# Side-chain replacements in a nanobody against a GAF domain-containing protein

The target is a GAF domain-containing protein from Enterobacterales.

Target sequence: MSEHLFRTNRLHSLYEALVHHASSPQVAFTTLLEEGLAAFDMTLGIISQIVDNRYTLLAVSPCQEDITPGMTFDIQDTYCQLVVQKGRIISVLNAGKHPDLKTHPVYRQMRLESYISAPLWVRGKIWGTINFSSTEIRT

Starting nanobody, numbered sequentially along the chain: QVQLQESGGGLVQAGGSLRLSCAASGNLSNFFAMGWYRQAPGKEREFVAAIFKNGATNYADSVKGRFTISRDNAKNTVYLQMNSLKPEDTAVYYCASIARQYWGQGTQVTVSS

Predicted complex (target, then binder):
């Protein structure tokens, strides 16, 4: 529980600091993802935009050939559906024990065990998400 | 743009073994994960196995202990070693990237009793 709060506060702080100093959206996104990967000891970081039910990748770190900016998914096929439903930060240390994720098709197929995600708000509406994930359980 | 090509399918007796290969056109060391899926006649496509960049693996319960996924980044290839094959393993096997946006054409595996 305290680890969830610590991680949540770190993500908020990192986002606020980088937005004030970035010279372009791409630089801000890349910098934020690199810092979050290190801070949360995660293996994949994504910034996305949500329009209706479409979840579009805007930035991915580290660079991958199989997960790249511009890719689009139905929000229901992502863990970020939970962020949209709850309207708040979601922190999961063990998805296999999470009531909403343990039966999720993504969990059952890809076994993403740890996940932290925050909504990105623009003018009172969720514009997108920033998230970090790993196949490893976190404590 | 990534292209994937499976090979190594065929006809095998129950209890036998096959090794499937998936050659990738991109740099496999830059892929987060690759997976194998299969589809039997009249059934939905199902997950078989995945291998991640960090070496972690995941298997469907029906294949654990019999199948092994591996990868050789130098050869840009992902493998599925299938041992102790059963008739219910009969399917078209597909390799795919983790986000399932890149798929191979599939390779047929038929296990006779």
């Amino acid at each position: 529980m305290s680890e969830h709060l610590f991680r949540t506060n770190r993500l908020h702080s990192l986002y606020e600091a980088l937005v004030h100093h970035a010279s372009s959206p791409q630089v801000a996104f890349t910098t934020l993802l690199e810092e979050g990967l290190a801070a949360f000891d995660m293996t994949l970081g994504i910034i996305s935009q949500i329009v209706d039910n479409r979840y579009t990748l805007l930035a991915v770190s580290p660079c991958q050939e199989d997960i790249t900016p511009g890719m689009t998914f139905d929000i229901q096929d992502t863990y970020c559906q939970l962020v949209v439903q709850k309207g708040r930060i979601i922190s999961v240390l063990n998805a296999g024990k999470h009531p909403d994720l343990k039966t999720h098709p993504v969990y059952r197929q890809m076994r993403l065990e740890s996940y932290i995600s925050a909504p990105l708000w623009v003018r009172g509406k969720i514009w997108g998400t920033i998230n970090f994930s790993s196949t490893e359980i976190r404590t | 743009q990534v292209q994937l090509q499976e090979s190594g399918g065929g006809l095998v007796q129950a209890g036998g073994s096959l090794r499937l290969s998936c050659a990738a056109s991109g740099n496999l060391s830059n892929f987060f994960a690759m997976g194998w899926y299969r589809q039997a006649p009249g059934k939905e496509r199902e997950f078989v196995a995945a291998i991640f960049k960090n070496g972690a693996t995941n298997y469907a319960d029906s294949v654990k202990g019999r199948f092994t996924i591996s990868r050789d980044n130098a050869k840009n290839t992902v493998y599925l070693q299938m041992n102790s094959l059963k008739p219910e393993d009969t399917a078209v096997y597909y390799c795919a990237s983790i986000a399932r946006q890149y798929w191979g054409q599939g390779t047929q595996v038929t296990v006779s009793s």

All structures and outcomes here are computed, and no binding has been measured.

## 1. N30->R

The starting nanobody is the first template, the best design so far. Its CDR1 residue N30 rests against target E65, and their backbones share a hydrogen bond. Predicted affinity goes down with N30->R. Arginine preserves these contacts without forming a salt bridge, so the contacts leave the decline unexplained.

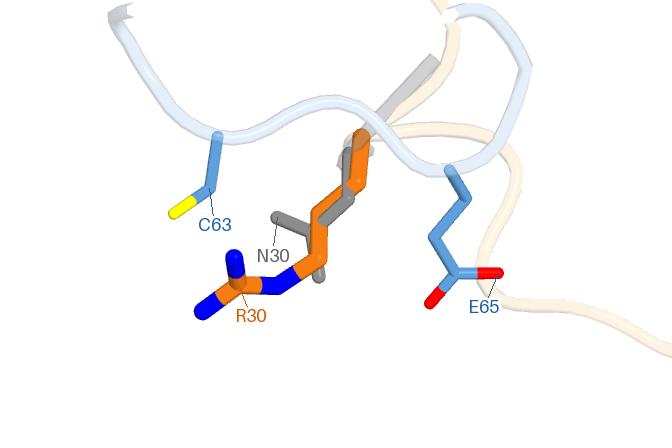
N30->R beside target C63 and E65, with the old side chain gray, the new one orange and target residues blue. Throughout, dashed lines are the polar contacts of just the one model drawn; the text goes by what most predictions agree on, which may be fewer bonds.

## 2. F31->L, F32->Q, F52->L, S97->T

Binder F31 lies against target E65 and D66, F32 against T43, L44, Q64 and I67, and F52 against M110 and T135, while S97 grazes D66. In the prediction, this mutant looks like a large step backward. It has no reliable pose, perhaps because so much aromatic surface disappears at once.

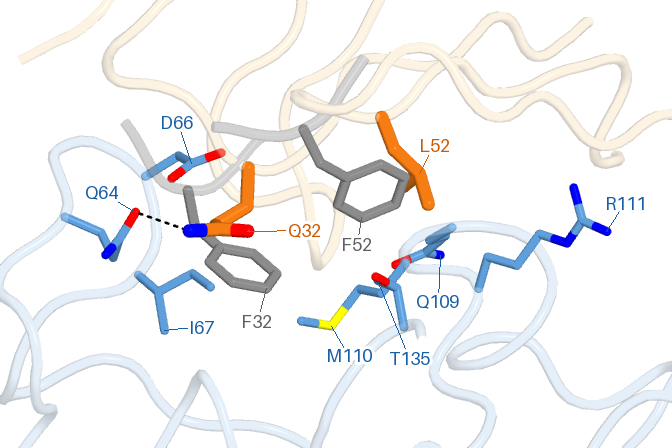
F32->Q and F52->L with target Q64, I67, M110 and T135.

## 3. N30->G, F31->L, I98->T, R100->Q

Binder N30 and F31 meet target E65. In CDR3, I98 contacts target I67 and M110, and R100 hydrogen-bonds to Q109. These replacements yield a binder predicted to grip far less firmly, and its placement is uncertain. A looser glycine backbone or a polar threonine beside hydrophobic residues could contribute.

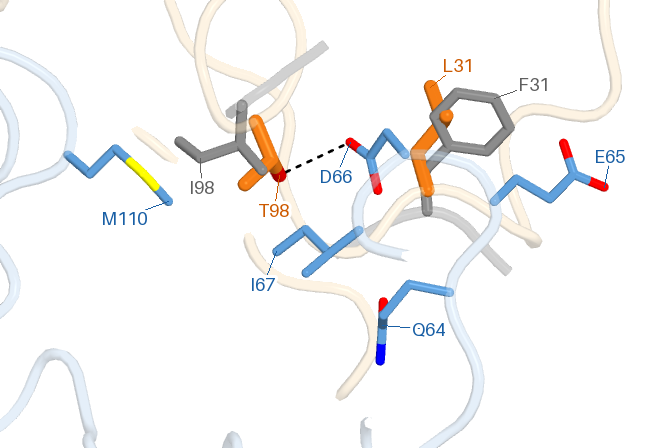
I98->T and F31->L with target E65, D66, I67 and M110.

## 4. N30->W, A33->T, N58->L, Q101->Y

Binder N30 hydrogen-bonds to target E65, A33 and Q101 to D66, and N58 to Q109 and R111. The combination seems to hurt predicted binding badly. No dependable pose emerges. Leucine cannot make asparagine's side-chain hydrogen bonds, although the added bulk elsewhere may matter as much.

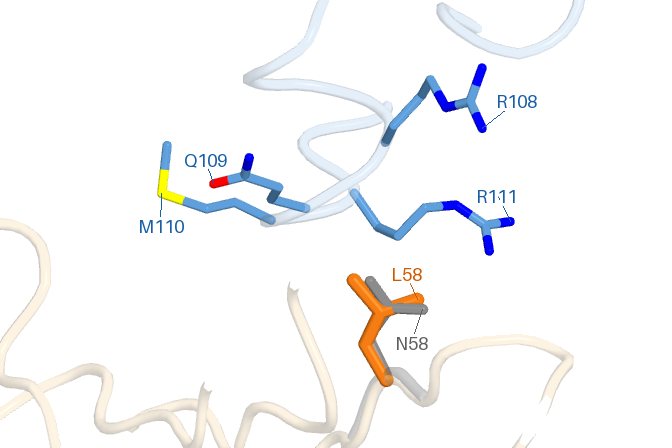
N58->L, overlaid on the template's pose, with target Q109 and R111.

## 5. N27->M, F32->M, N54->Y

Binder N27 bonds through its backbone to target E65, F32 covers the patch around L44 and I67, and N54 brushes T135 and E136. The mutant is predicted to bind much less strongly than the template and cannot be placed with confidence. Flexible methionine may substitute poorly for the F32 ring, but that replacement is not isolated.

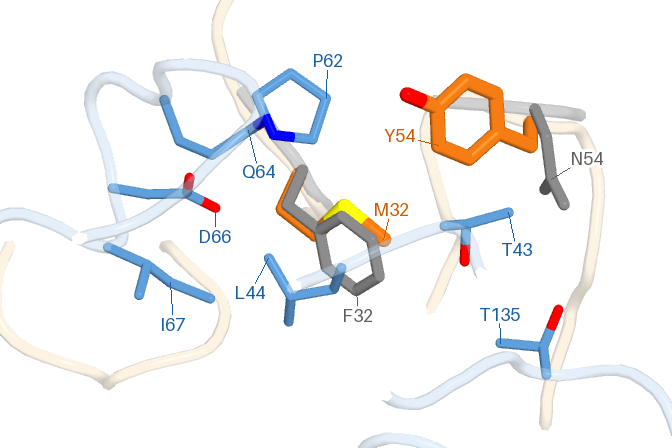
F32->M and N54->Y with target L44, Q64, I67 and T135.

## 6. A99->S

Binder A99, in CDR3, sits against target F73. Compared with the template, A99->S ranks higher for predicted binding and becomes the new template.

Serine keeps that contact and adds a hydrogen bond to the backbone of target D66, suggesting that a small hydroxyl suits this polar spot. Binder Q101 switches from the D66 backbone to that of target T72, while binder Y37 bonds to target Q109 and binder Y102 meets target M71.

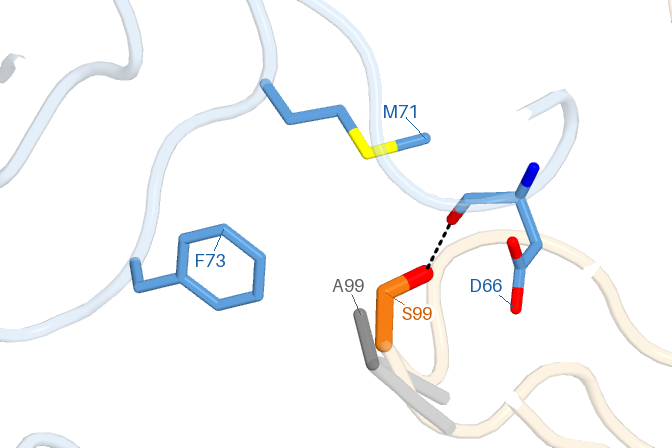
A99->S with target D66, M71 and F73.

## 7. N30->R, F31->L, I98->V

Binder N30 touches target E65, F31 touches E65 and D66, and I98 touches M110. Predicted affinity falls sharply. Although the replacements at 31 and 98 merely shrink hydrophobic side chains, no trustworthy pose remains to reveal the cause.

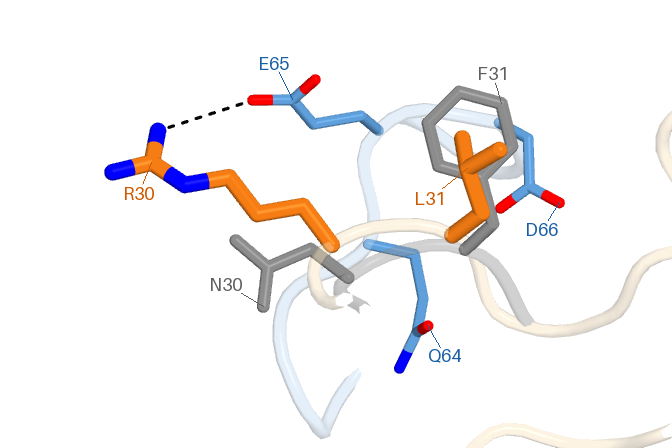
N30->R and F31->L with target Q64, E65 and D66.

## 8. N30->R

This replacement returns on the S99 template, where binder N30 still lies against target E65, bonded backbone to backbone. The modelled mutant looks like a step backward. Arginine keeps those contacts and now forms a salt bridge with E65, so an apparently favorable charge pair does not guarantee a predicted gain.

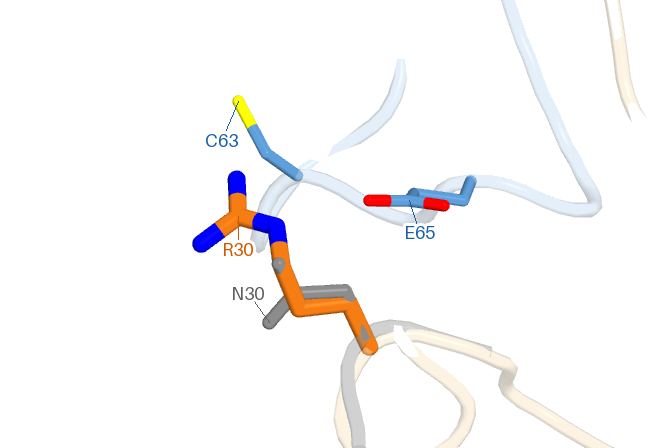
N30->R with target C63 and E65.

## 9. M34->L, N54->D, S99->A, R100->G

Binder M34 has no persistent target contact, N54 hydrogen-bonds to target T135, S99 bonds to the D66 backbone, and R100 skims D77 and Q109. The resulting binder is expected to grip less firmly.

The bonds from positions 54 and 99 vanish, as do those from binder K53 and Q101, and binder Y102 leaves target M71. Undoing the serine gain probably contributes, and aspartate may be unwelcome near target E136.

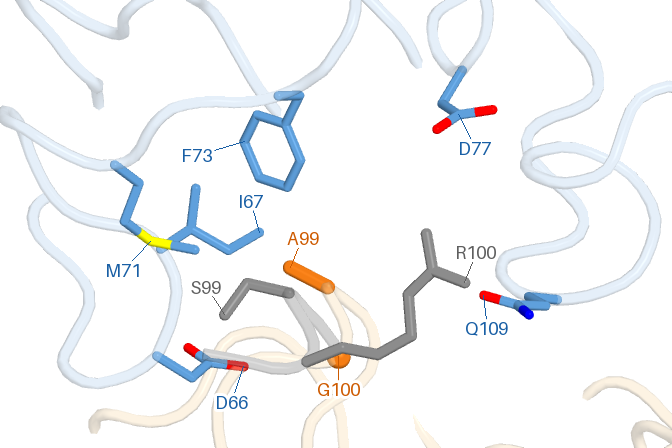
S99->A and R100->G with target D66, F73, D77 and Q109.

## 10. N30->Y, F31->D, F52->M, K53->N

Binder N30 and F31 contact target E65, F52 covers M110 and T135, and K53 hydrogen-bonds to Q64. These replacements seem to damage predicted binding severely, leaving the pose unresolved. One plausible cause is repulsion between the new aspartate and target E65 and D66.

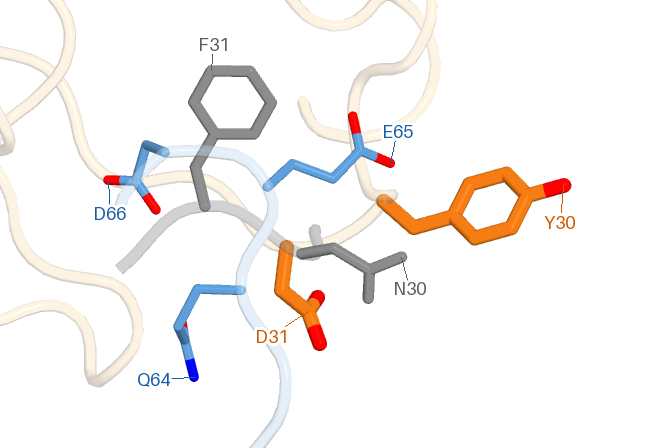
F31->D and N30->Y, overlaid on the template's pose, with target E65 and D66.

## 11. F52->Y, I98->V, R100->G

Binder F52 rests on target M110 and T135, I98 also meets M110, and R100 only grazes D77 and Q109. The mutant is predicted to bind more strongly and takes over as template.

Tyrosine stays against target T135 and hydrogen-bonds to the M110 backbone, probably through its added hydroxyl. Valine retains M110 and bonds through its own backbone to target Q109, which glycine scarcely reaches. In the binder framework, Y37 engages Q109 more closely and E44 forms a salt bridge with target R108, although F47 leaves Q109 and CDR1 loses some backbone bonds. The replacements cannot be credited separately.

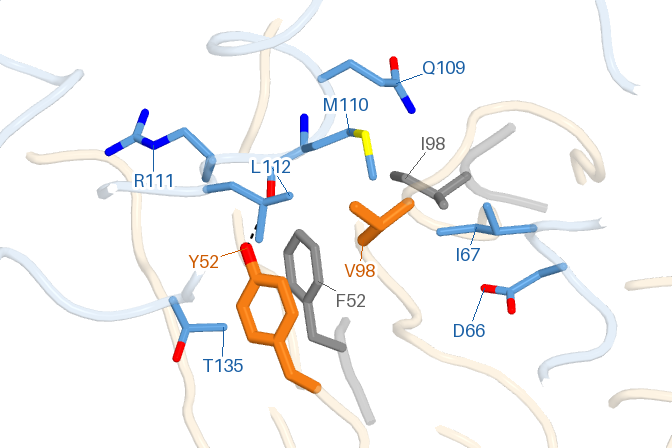
F52->Y and I98->V with target Q109, M110 and T135.

## 12. L28->I, N30->R, F31->L, A56->N

Binder L28 makes no lasting target contact, N30 hydrogen-bonds to target E65, F31 lies on E65 and D66, and A56 touches T135. Against the template, this mutant ranks higher for predicted binding, and all its replacements are carried forward.

Binder R30 forms a salt bridge with target E65, L31 keeps only D66, and N56 hydrogen-bonds to T135 and E136. Binder Y52 gains a bond to the target R111 backbone, while N58 and A33 give up some bonds. Since N30->R and F31->L previously appeared only in poorer mutants, the gain may come from the new amide at 56 or from the changed template.

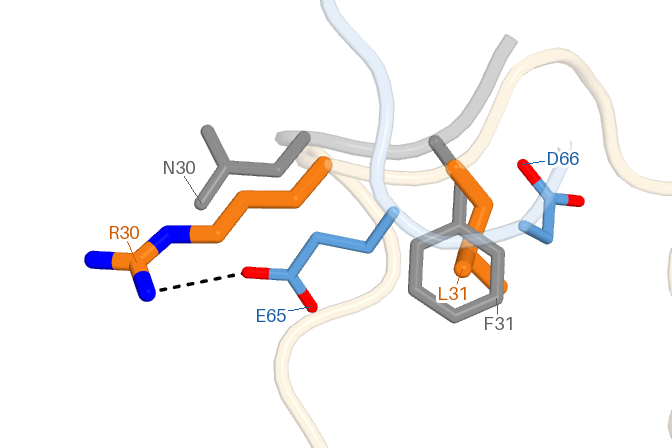
N30->R and F31->L with target E65 and D66.

## 13. L31->I, F32->M, Y59->H, S97->D

Binder L31 contacts target D66, and F32 now reaches M110 and L112 as well as its original patch. The binder's Y59 backbone bonds to target R111, and S97 brushes D66 and Q109. Predicted affinity drops steeply, with no convincing pose. Losing the F32 ring and placing aspartate near D66 are both possible causes.

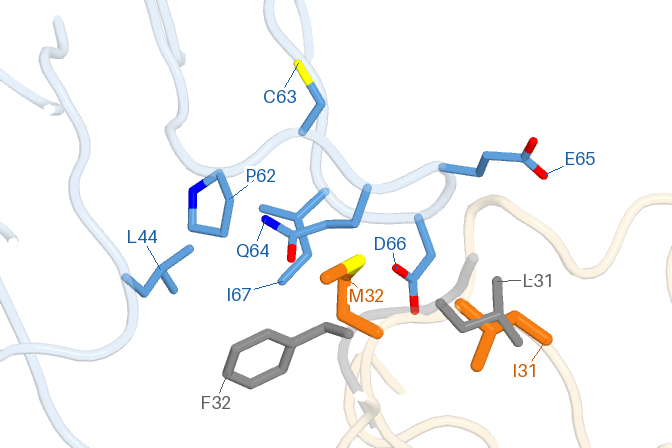
F32->M and L31->I, overlaid on the template's pose, with target L44, D66 and I67.

## 14. Y52->R

Binder Y52 hydrogen-bonds to the backbone of target M110 and R111 and lies against T135. Computationally, Y52->R looks like a major setback.

Arginine bonds to T135 but loses those backbone partners, while binder N56 lets go of T135 and N58 of R111. Its flexible, charged side chain probably cannot position a donor as tyrosine does, and target R111 may repel it.

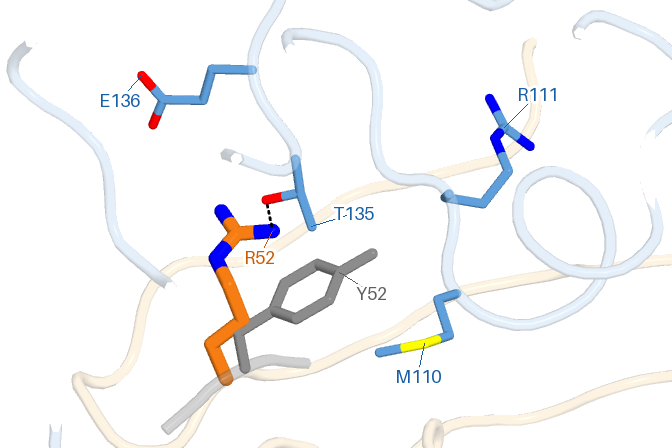
Y52->R with target M110, R111, T135 and E136.

## 15. F32->V

Binder F32 spans target T43, L44, Q64, I67, M110 and L112. F32->V yields a binder with a far weaker predicted grip.

Valine bonds through its backbone to target Q64 and D66 but retains packing only with Q64 and I67, and several CDR2 hydrogen bonds disappear. It appears too short to fill this largely hydrophobic site, consistent with the poor predictions for mutants carrying glutamine or methionine here.

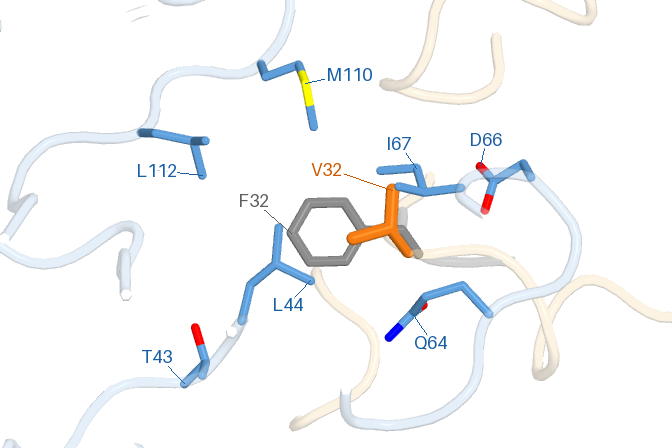
F32->V with target T43, L44, I67, M110 and L112.

## 16. R30->K, V98->I, S99->A

Binder R30 pairs with target E65, V98 contacts Q109 and M110, and S99 hydrogen-bonds to D66. Together, the replacements seem to hurt predicted binding greatly.

Lysine and isoleucine reproduce their predecessors' contacts, whereas alanine loses the D66 bond. The missing hydroxyl is the likeliest cause, in agreement with mutants 6 and 9.

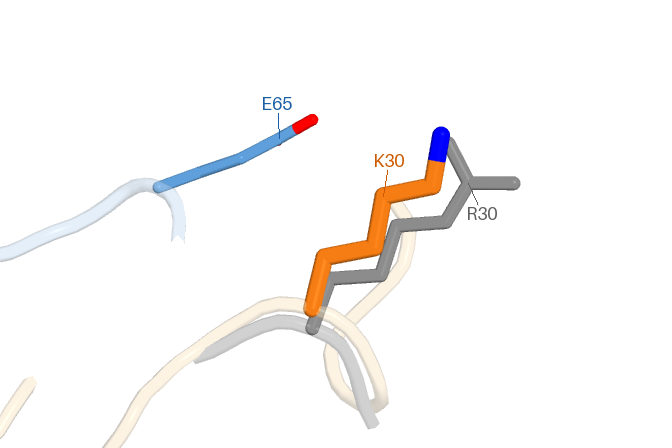
R30->K with target E65.

## 17. L31->F, N58->I, S99->W

Binder L31 and S99 meet target D66, and N58 hydrogen-bonds to the backbone of R111 and T135. The mutant is expected to bind much less strongly and has no settled pose. Isoleucine lacks the bonding amide, and tryptophan may overcrowd the serine site.

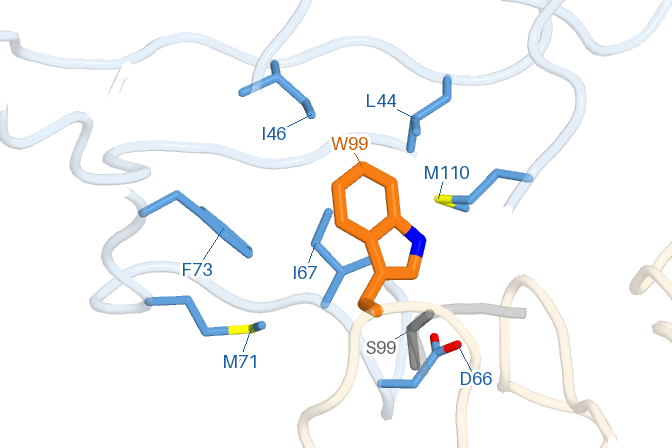
S99->W with target D66, I67, M71 and F73.

## 18. Y52->F, V98->A, Q101->R

Binder Y52 bonds to the backbone of target M110 and R111, V98 lies against M110, and Q101 just reaches D66. Relative to the template, this mutant ranks far lower for predicted binding.

Phenylalanine loses the backbone bonds and alanine loses the M110 contact. Arginine's new hydrogen bonds to target E65 and T68 apparently fail to compensate.

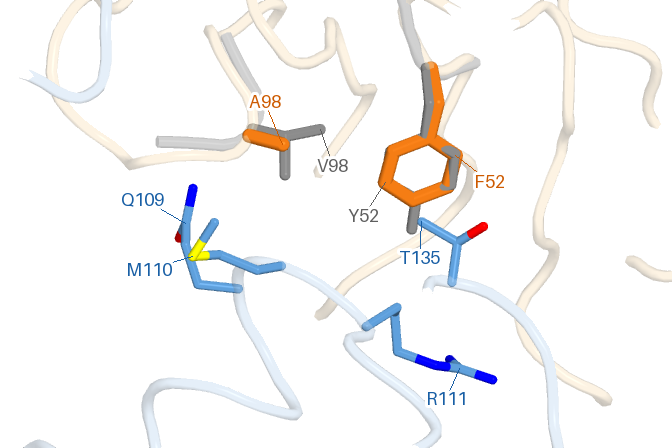
Y52->F and V98->A with target Q109, M110, R111 and T135.

## What the predictions favor

Mutant 12 is the best design, with a confidently modelled interface and predicted binding far above that of the start. It carries L28->I, N30->R, F31->L, F52->Y, A56->N, I98->V, A99->S and R100->G.

Final sequence: QVQLQESGGGLVQAGGSLRLSCAASGNISRLFAMGWYRQAPGKEREFVAAIYKNGNTNYADSVKGRFTISRDNAKNTVYLQMNSLKPEDTAVYYCASVSGQYWGQGTQVTVSS

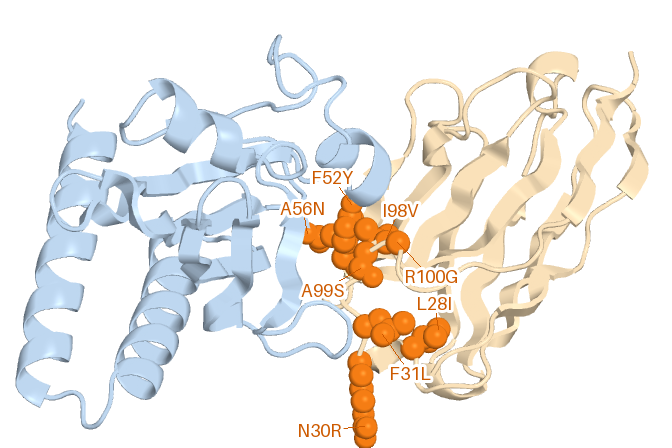
The final complex, with the target pale blue, the binder pale orange and side chains that differ from the start as orange spheres.

The predictions favor a large aromatic anchor at binder position 32, covering target L44, I67, M110 and L112, with a branched hydrophobic residue at 98 against M110. Around this core they favor well-placed hydrogen bonds: tyrosine at 52 for the target's M110 and R111 backbone, and serine at 99 for D66. Asparagines at 56 and 58 appear to suit target R111, T135 and E136, although neither is tested alone. Framework residues Y37 and E44 add contacts with target Q109 and R108.

Arginine at 30 complements target E65 but lowers predicted binding when introduced alone. The predictions argue against shrinking F32, putting arginine at 52 or removing the hydroxyl at 99. More tentatively, they disfavor acidic residues near target E65 and D66, hydrophobic replacements at 58 and bulk at 99.